# Nanobody designs against a Rhodobacterales nitric oxide dioxygenase

Target, nitric oxide dioxygenase from Rhodobacterales: MTPQEVQHVQQSFAGVFARKADLAERFYVHLFTRLPQARGMFQGNFVKQKAMLTEMIAACVRNLDDPATLAELSARLVQDHAHLHLGARESDAAKRALIAALRDVLGPALDPETETAWASAISRVAGTMTRH

Starting nanobody (VHH): QVQLQESGGGLVQAGGSLRLSCAASGNIKAILPMGWYRQAPGKERELVAGILLLGTTDYADSVKGRFTISRDNAKNTVYLQMNSLKPEDTAVYYCAVSDSLLFDRPGAKVYWGQGTQVTVSS

In silico complex, binder last:
Amino acid sequence: MTPQEVQHVQQSFAGVFARKADLAERFYVHLFTRLPQARGMFQGNFVKQKAMLTEMIAACVRNLDDPATLAELSARLVQDHAHLHLGARESDAAKRALIAALRDVLGPALDPETETAWASAISRVAGTMTRH
Amino acid sequence: QVQLQESGGGLVQAGGSLRLSCAASGNIKAILPMGWYRQAPGKERELVAGILLLGTTDYADSVKGRFTISRDNAKNTVYLQMNSLKPEDTAVYYCAVSDSLLFDRPGAKVYWGQGTQVTVSS
Repeated sequence: MTPQEVQHVQQSFAGVFARKADLAERFYVHLFTRLPQARGMFQGNFVKQKAMLTEMIAACVRNLDDPATLAELSARLVQDHAHLHLGARESDAAKRALIAALRDVLGPALDPETETAWASAISRVAGTMTRH
Repeated sequence: QVQLQESGGGLVQAGGSLRLSCAASGNIKAILPMGWYRQAPGKERELVAGILLLGTTDYADSVKGRFTISRDNAKNTVYLQMNSLKPEDTAVYYCAVSDSLLFDRPGAKVYWGQGTQVTVSS
């Protein structure tokens, strides 16, 4: 990612702090639309998983300019989700769902440059979630 | 590698208030959960309050409504405002930080402070 892309993501994410519950809710609405079978993967701990989603996003965004720390956070994300055995299809659906959720929350503030920067950031993190 | 500086403990009368602080420094970029545990003599250390990077909180039932945890991410500092203190709140209070999303994740490194004594007299 370029320094400008990192800046776009970090600056726009500051605008979602007050709406983090909305971001998480919109993400799962879009995810389950794209992968209805995924509802079963989140039973029992769904409220906790929504909170953890936004916390992990924030941690990754905070560290986008530090590849070593980002790799460490990404590895822990993979470890947390290893029991789900996620593949490329699930990773792509999650990427698309998160971008759709960002559009819902940010609206016009998610301009094309910022959306492209988010797509790049998500692809870096989502690639590590693909089961080997 | 992580250093924790705790402050704010002491002696207070029942019904009184104290504010604890804990500043984290060192290799802290991946540290997400910050919180407070306490340990009374002869008892196990128990979670009092935890807070995540975005301010998601968790409290022990015994302190809900009386204690408030907050964090200042610019200073990497966590605060515990303790109101309506009771004699049963008497304990050593420990600051804790973790390099994981969850304090209870196997393999996560948890860093502990030295502890600060809180004593609540009747």

The site is a largely helical surface of the target, made up of F13, F17 and K20, a stretch from K48 to N63, the loop residue D66, and a stretch from T69 to D80. It mixes nonpolar side chains such as M52, M56 and L73 with charged ones such as E55, R76 and D80. Residues are numbered sequentially along each chain, without an antibody numbering scheme.

All structures and binding outcomes here are computed predictions, and none is a measurement. Each design makes one or more replacements in the parent, meaning the best binder so far. The first parent is the starting nanobody, which the model cannot place reliably on the target.

## Design 1: L52F and L54F

As a variant of the parent, L52F with L54F is a weaker predicted binder. Both replacements put a rigid aromatic ring where CDR2 has a leucine. Neither parent nor variant settles into a dependable pose, so contacts cannot explain the difference. Both leucines stay.

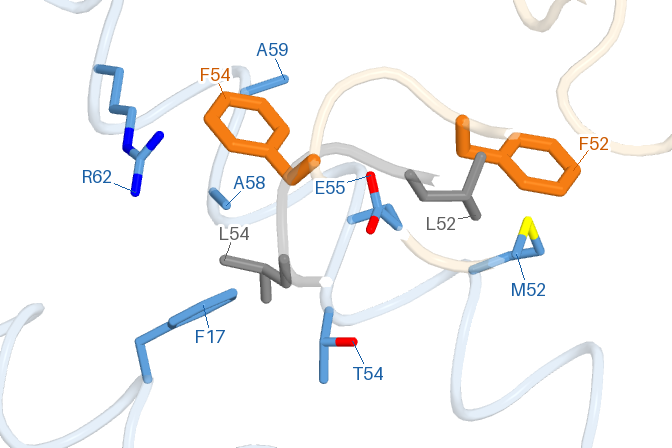
L52F and L54F near target F17, M52 and E55, with old side chains in gray, new ones in orange and target residues in blue. Dashes in these pictures mark polar contacts in a single prediction; the text goes by what most predictions agree on, which may be fewer bonds.

## Design 2: T56I

Swap in T56I and the binder ends up weaker in the prediction. This CDR2 replacement keeps a branched side chain but gives up the hydroxyl. A lost hydrogen bond is conceivable, though with both poses uncertain it is only a guess. T56 stays.

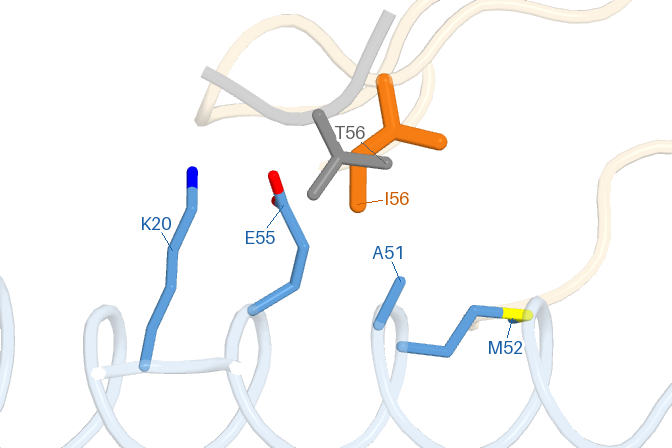
T56I with target K20, A51, M52 and E55.

## Design 3: L54E and L101V

The model says L54E with L101V weakens the interface. One replacement puts a negative charge in CDR2, and the other shortens a nonpolar side chain in CDR3. There is still no reliable pose, and their effects cannot be separated. The parent is unchanged.

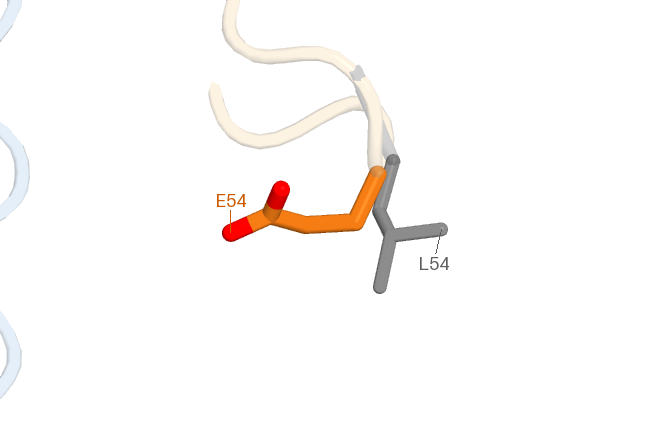
L54E, with the old binder laid onto the new pose and no target residue near enough to draw.

## Design 4: L54R

L54R is a predicted loss for binding. Arginine brings a long, positively charged side chain to CDR2, and the binder's placement remains unresolved. The result hints that position 54 prefers leucine to a charge, and L54 is kept.

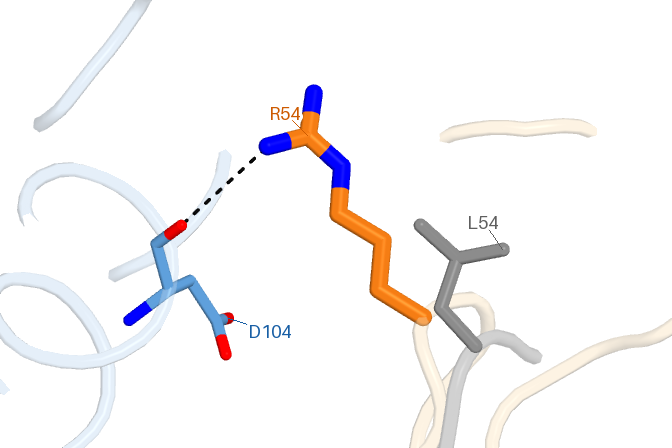
L54R with target D104, the old binder laid onto the new pose.

## Design 5: L52G

The L52G variant looks like a better binder than the parent in the model. Removing this CDR2 side chain gives a design with a credible pose, in which G52 only grazes target E55. Since glycine contributes so little contact, the benefit probably comes from freeing space or letting the loop bend differently. This design becomes the parent.

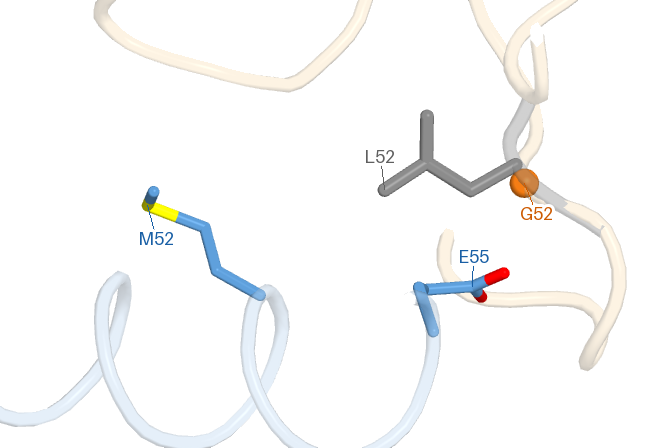
L52G beside target M52 and E55.

## Design 6: L102Y

Should the binder carry L102Y, its predicted affinity will fall sharply. In the parent, L102 of CDR3 rests against target E55. With tyrosine there, the model no longer finds a dependable pose. The larger ring may fit poorly with the loops as they are arranged in this parent, which keeps L102.

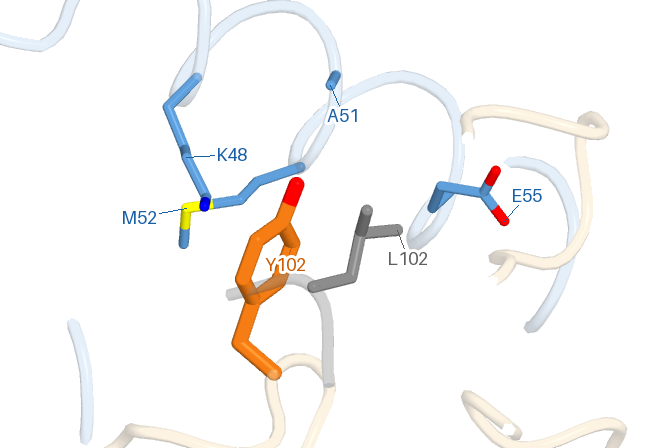
L102Y near target K48, A51, M52 and E55, with the variant laid onto the earlier design's pose.

## Design 7: L32Y and G52N

As a variant of the parent, L32Y with G52N is a much weaker predicted binder. The parent's L32, in CDR1, lies against target E55 and A59, while its G52 just reaches target E55. Both replacements add bulk and polarity, and the pose becomes unreliable. Crowding at either position could be responsible, and neither is carried forward.

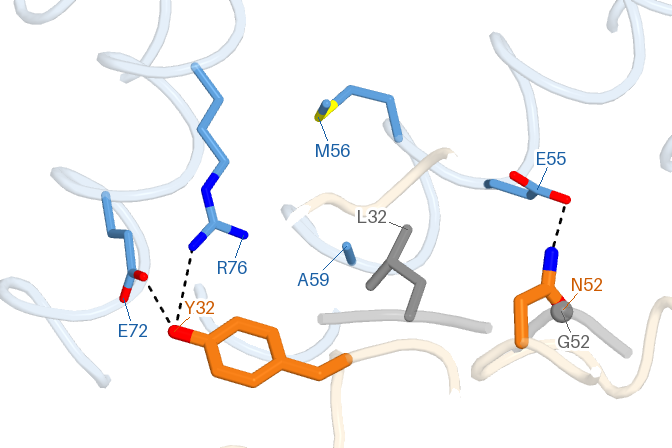
L32Y and G52N with target E55, M56, A59, E72 and R76.

## Design 8: P33A and R105G

Swap in P33A and R105G and the binder ends up stronger in the prediction. Position 33 in CDR1 makes no consistent target contact as either proline or alanine. In CDR3, R105 forms a salt bridge with target D80 but also presses against target R76, another positive charge. G105 gives up the bridge and only brushes that arginine.

The rest of the interface shifts. Binder K29 gains contact with target T69, and binder L101 with target M52 and E55. Binder A30 loses its backbone hydrogen bond to target R76, and binder L32 and L102 lose their packing against target A59 and E55, respectively.

Relief of charge repulsion is a plausible explanation, but removing the proline may also reshape CDR1. Both replacements enter the parent.

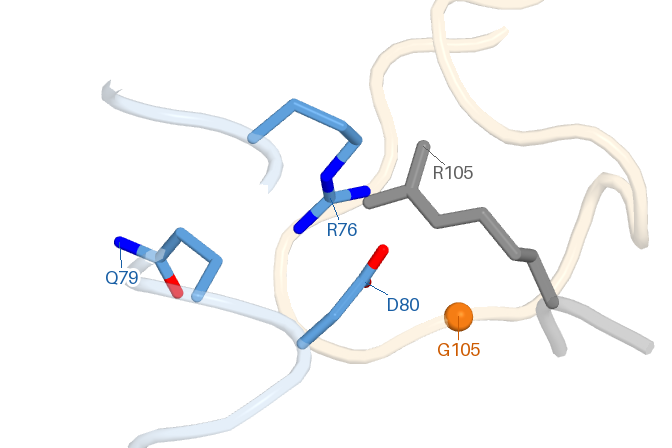
R105G with target R76, Q79 and D80.

## Design 9: L32I, D58G and L102Y

The model says L32I, D58G and L102Y together greatly strengthen the interface. In CDR1, L32 only skims target M56, A59, L73 and R76, whereas I32 settles against the nonpolar M56, A59 and L73. In CDR3, Y102 keeps the leucine's contact with target K48 and extends to target M52. In CDR2, D58G gives up a salt bridge to target K48, leaving no lasting contact.

Binder K29 also gains a backbone hydrogen bond to target N63, while binder A30 now meets target L73 and binder D99 meets target R76. Closer nonpolar packing may outweigh the lost salt bridge, although no single replacement can take the credit. L102Y alone does badly in design 6, so its effect seems to depend on the surrounding sequence. All three replacements are carried forward.

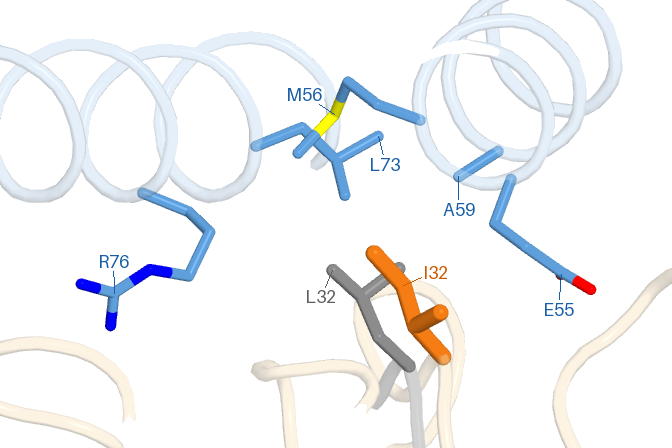
L32I among target E55, M56, A59, L73 and R76.

## Design 10: L53F and S100T

L53F with S100T is about binding-neutral in the prediction. In CDR2, F53 keeps the leucine's backbone hydrogen bond to target E55 and its contact with target R62, but loses target A59. In CDR3, T100 lies against target R76, which the serine hardly reaches.

Elsewhere, binder N27 gains a hydrogen bond to target E72, and binder G107 a backbone hydrogen bond to target R76. Binder I32 trades target A59 for E55, and binder T56 loses its hydrogen bonds to target E55. The gains and losses appear to cancel, and the parent stays.

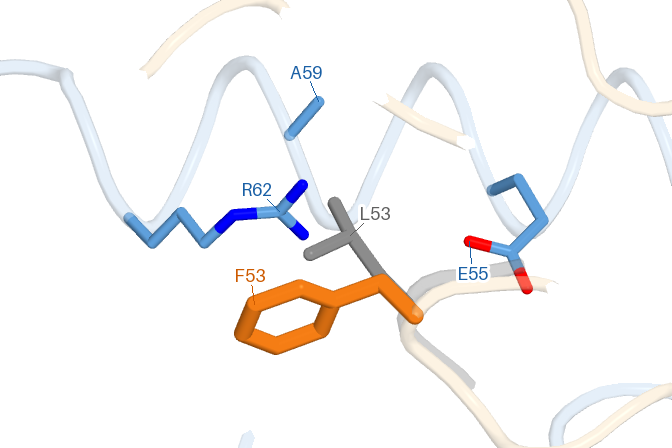
L53F with target E55, A59 and R62.

## Design 11: L53P

The L53P variant looks like a far worse binder than the parent in the model. L53 lies against target A59 and R62 and makes a backbone hydrogen bond to target E55, but with proline no reliable pose remains. Proline lacks a backbone NH and restricts loop shape. Since the design with phenylalanine holds up, backbone geometry probably matters more here than the exact side chain. L53 stays.

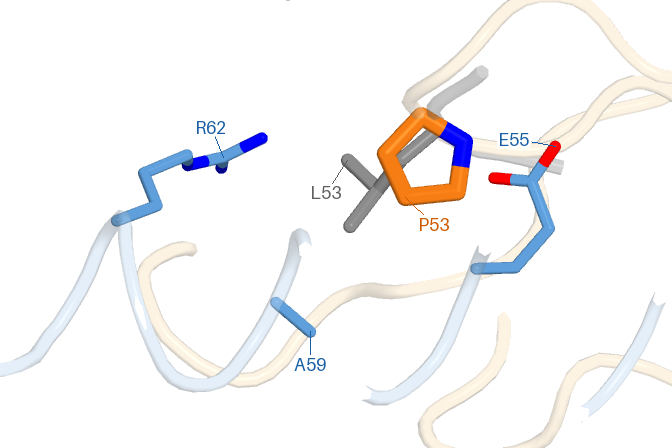
L53P with target E55, A59 and R62.

## Design 12: S100N and L101Q

Should the binder carry S100N and L101Q, its expected affinity will drop steeply. In the parent's CDR3, S100 is at the fringe of target R76, while L101 nestles against target A51, M52 and E55. The variant cannot be placed with confidence. A polar amide in place of that well-packed leucine is the likelier cause, but the two replacements are not separated. Neither is kept.

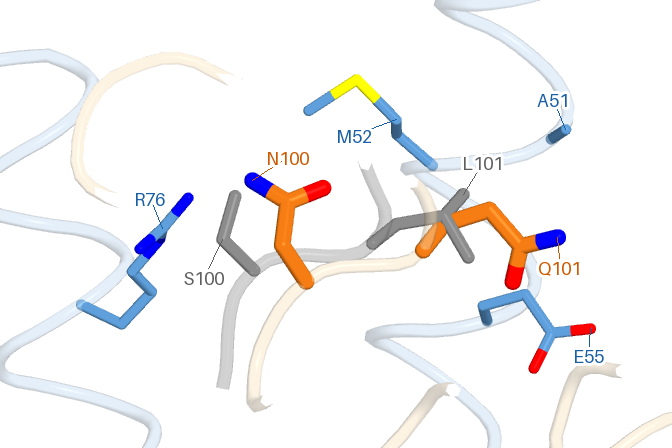
S100N and L101Q with target A51, M52, E55 and R76.

## Design 13: L54H

As a variant of the parent, L54H is a far weaker predicted binder. L54 sits among target F17, K20, T54, E55 and A58, and makes backbone hydrogen bonds to target K20 and E55. With histidine, the pose becomes uncertain. A flat, polar ring probably suits this partly nonpolar hollow less well than a branched aliphatic side chain. L54 stays.

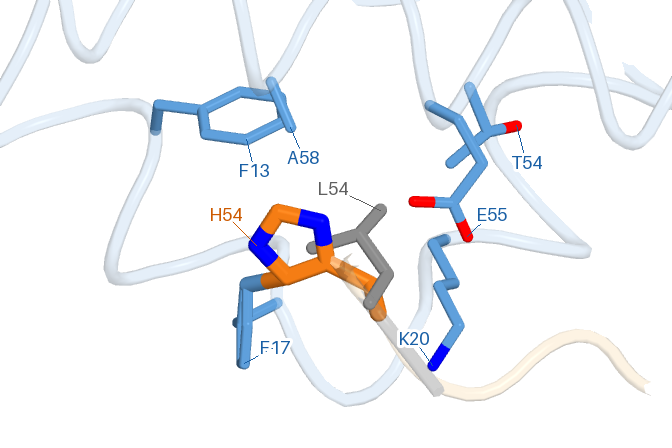
L54H among target F13, F17, K20, T54, E55 and A58.

## Design 14: G52Y, G105L and G107R

Swap in G52Y, G105L and G107R and the binder ends up much weaker in the prediction. All three parent glycines touch the target only lightly. Y52 in CDR2 now presses on target M52 and E55. In CDR3, L105 leans on target D80, and R107 just reaches target Q79.

Binder S100 gains a hydrogen bond to target D80. However, binder I32 loses target M56, and binder L101 shifts onto that methionine, away from target A51 and E55. The added bulk seems to displace existing packing, though it is unclear which replacement does the harm. The glycines stay.

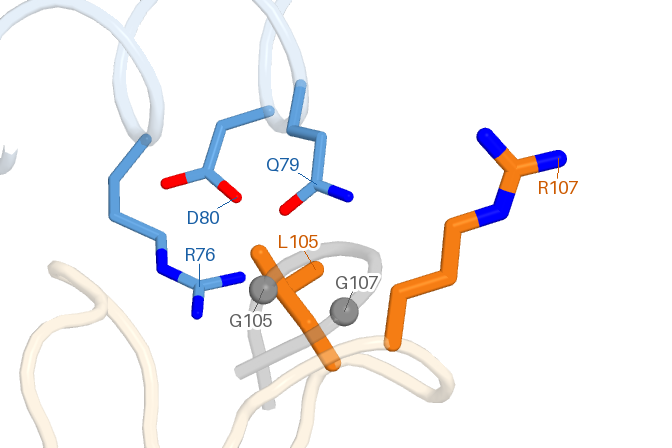
G105L and G107R with target R76, Q79 and D80.

## Design 15: L54Y and Y102M

The model says L54Y with Y102M severely weakens the interface. Y54 reaches target F13 and keeps target F17, T54 and A58, along with the backbone hydrogen bond to target E55. It loses the leucine's hydrogen bond to target K20 and its packing against target K20 and E55. M102 holds on to target K48 but not M52.

Binder G55 and D104 gain backbone hydrogen bonds to target E55 and R76, respectively. Meanwhile, binder D99 loses its salt bridge and packing with target R76, and binder P106 leaves target Q79. Both loops appear to sit less well, and either replacement could be the reason. The parent is unchanged.

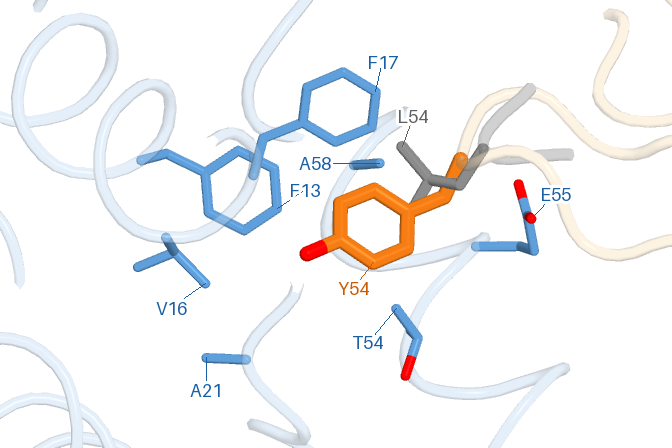
L54Y with target F13, F17, T54, E55 and A58.

## Design 16: N27D and G55A

N27D with G55A is predicted to be roughly binding-neutral. N27 in CDR1 only grazes target E72, and aspartate puts a like charge near that glutamate. Position 55 in CDR2 stays in faint contact with target E55 as either glycine or alanine. Both positions seem peripheral enough to tolerate these small changes, and the parent stays.

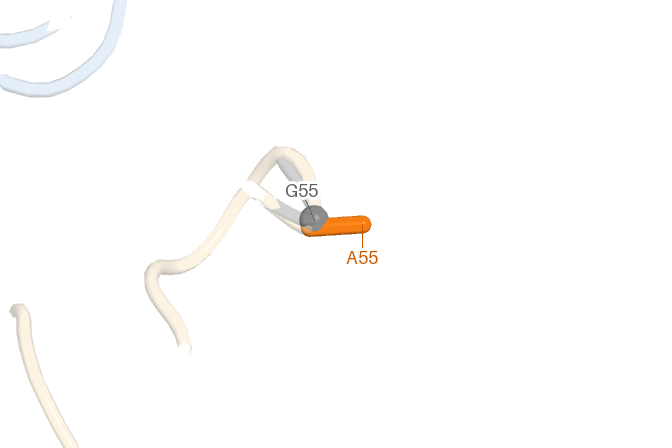
G55A, with no target residue near enough to draw.

## The best design

Design 9 is the best overall: QVQLQESGGGLVQAGGSLRLSCAASGNIKAIIAMGWYRQAPGKERELVAGIGLLGTTGYADSVKGRFTISRDNAKNTVYLQMNSLKPEDTAVYYCAVSDSLYFDGPGAKVYWGQGTQVTVSS

It carries L32I, P33A, L52G, D58G, L102Y and R105G. It is predicted to bind far better than the starting nanobody, and its modelled interface is confident.

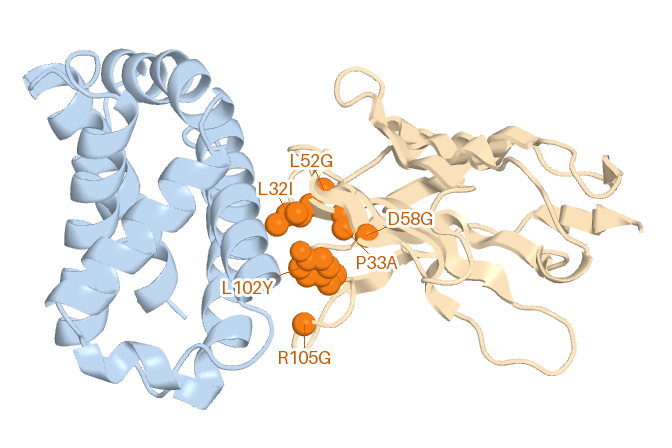
The whole final complex, with the target in pale blue, the binder in pale orange and side chains that differ from the start as orange spheres.

## What the target wants from a binder

The predictions favor nonpolar packing from all three loops, chiefly by aliphatic side chains. Binder I32 covers target M56, A59 and L73, with binder A30 against target E72 and L73. Binder L54 fits beside target F17 and A58, and binder L101 lies on target A51 and M52. Binder Y102 spans target K48 and M52, but tyrosine is favored only in the company of other replacements.

Polar contacts surround this packing. Target E55 takes hydrogen bonds from binder L53, L54 and T56, largely through the backbone. Target R76 forms a salt bridge with binder D99 and a backbone hydrogen bond with binder P106. Binder K29 pairs with target D66 and makes a backbone hydrogen bond to target N63.

The predictions also favor glycine at binder position 52 and, less certainly, at 105, where arginine sits close to target R76. They argue against proline at binder position 53 and against ringed or charged side chains at 54. Bulk at 107 and a polar side chain at 101 are suspect too, though both appear only in combined replacements.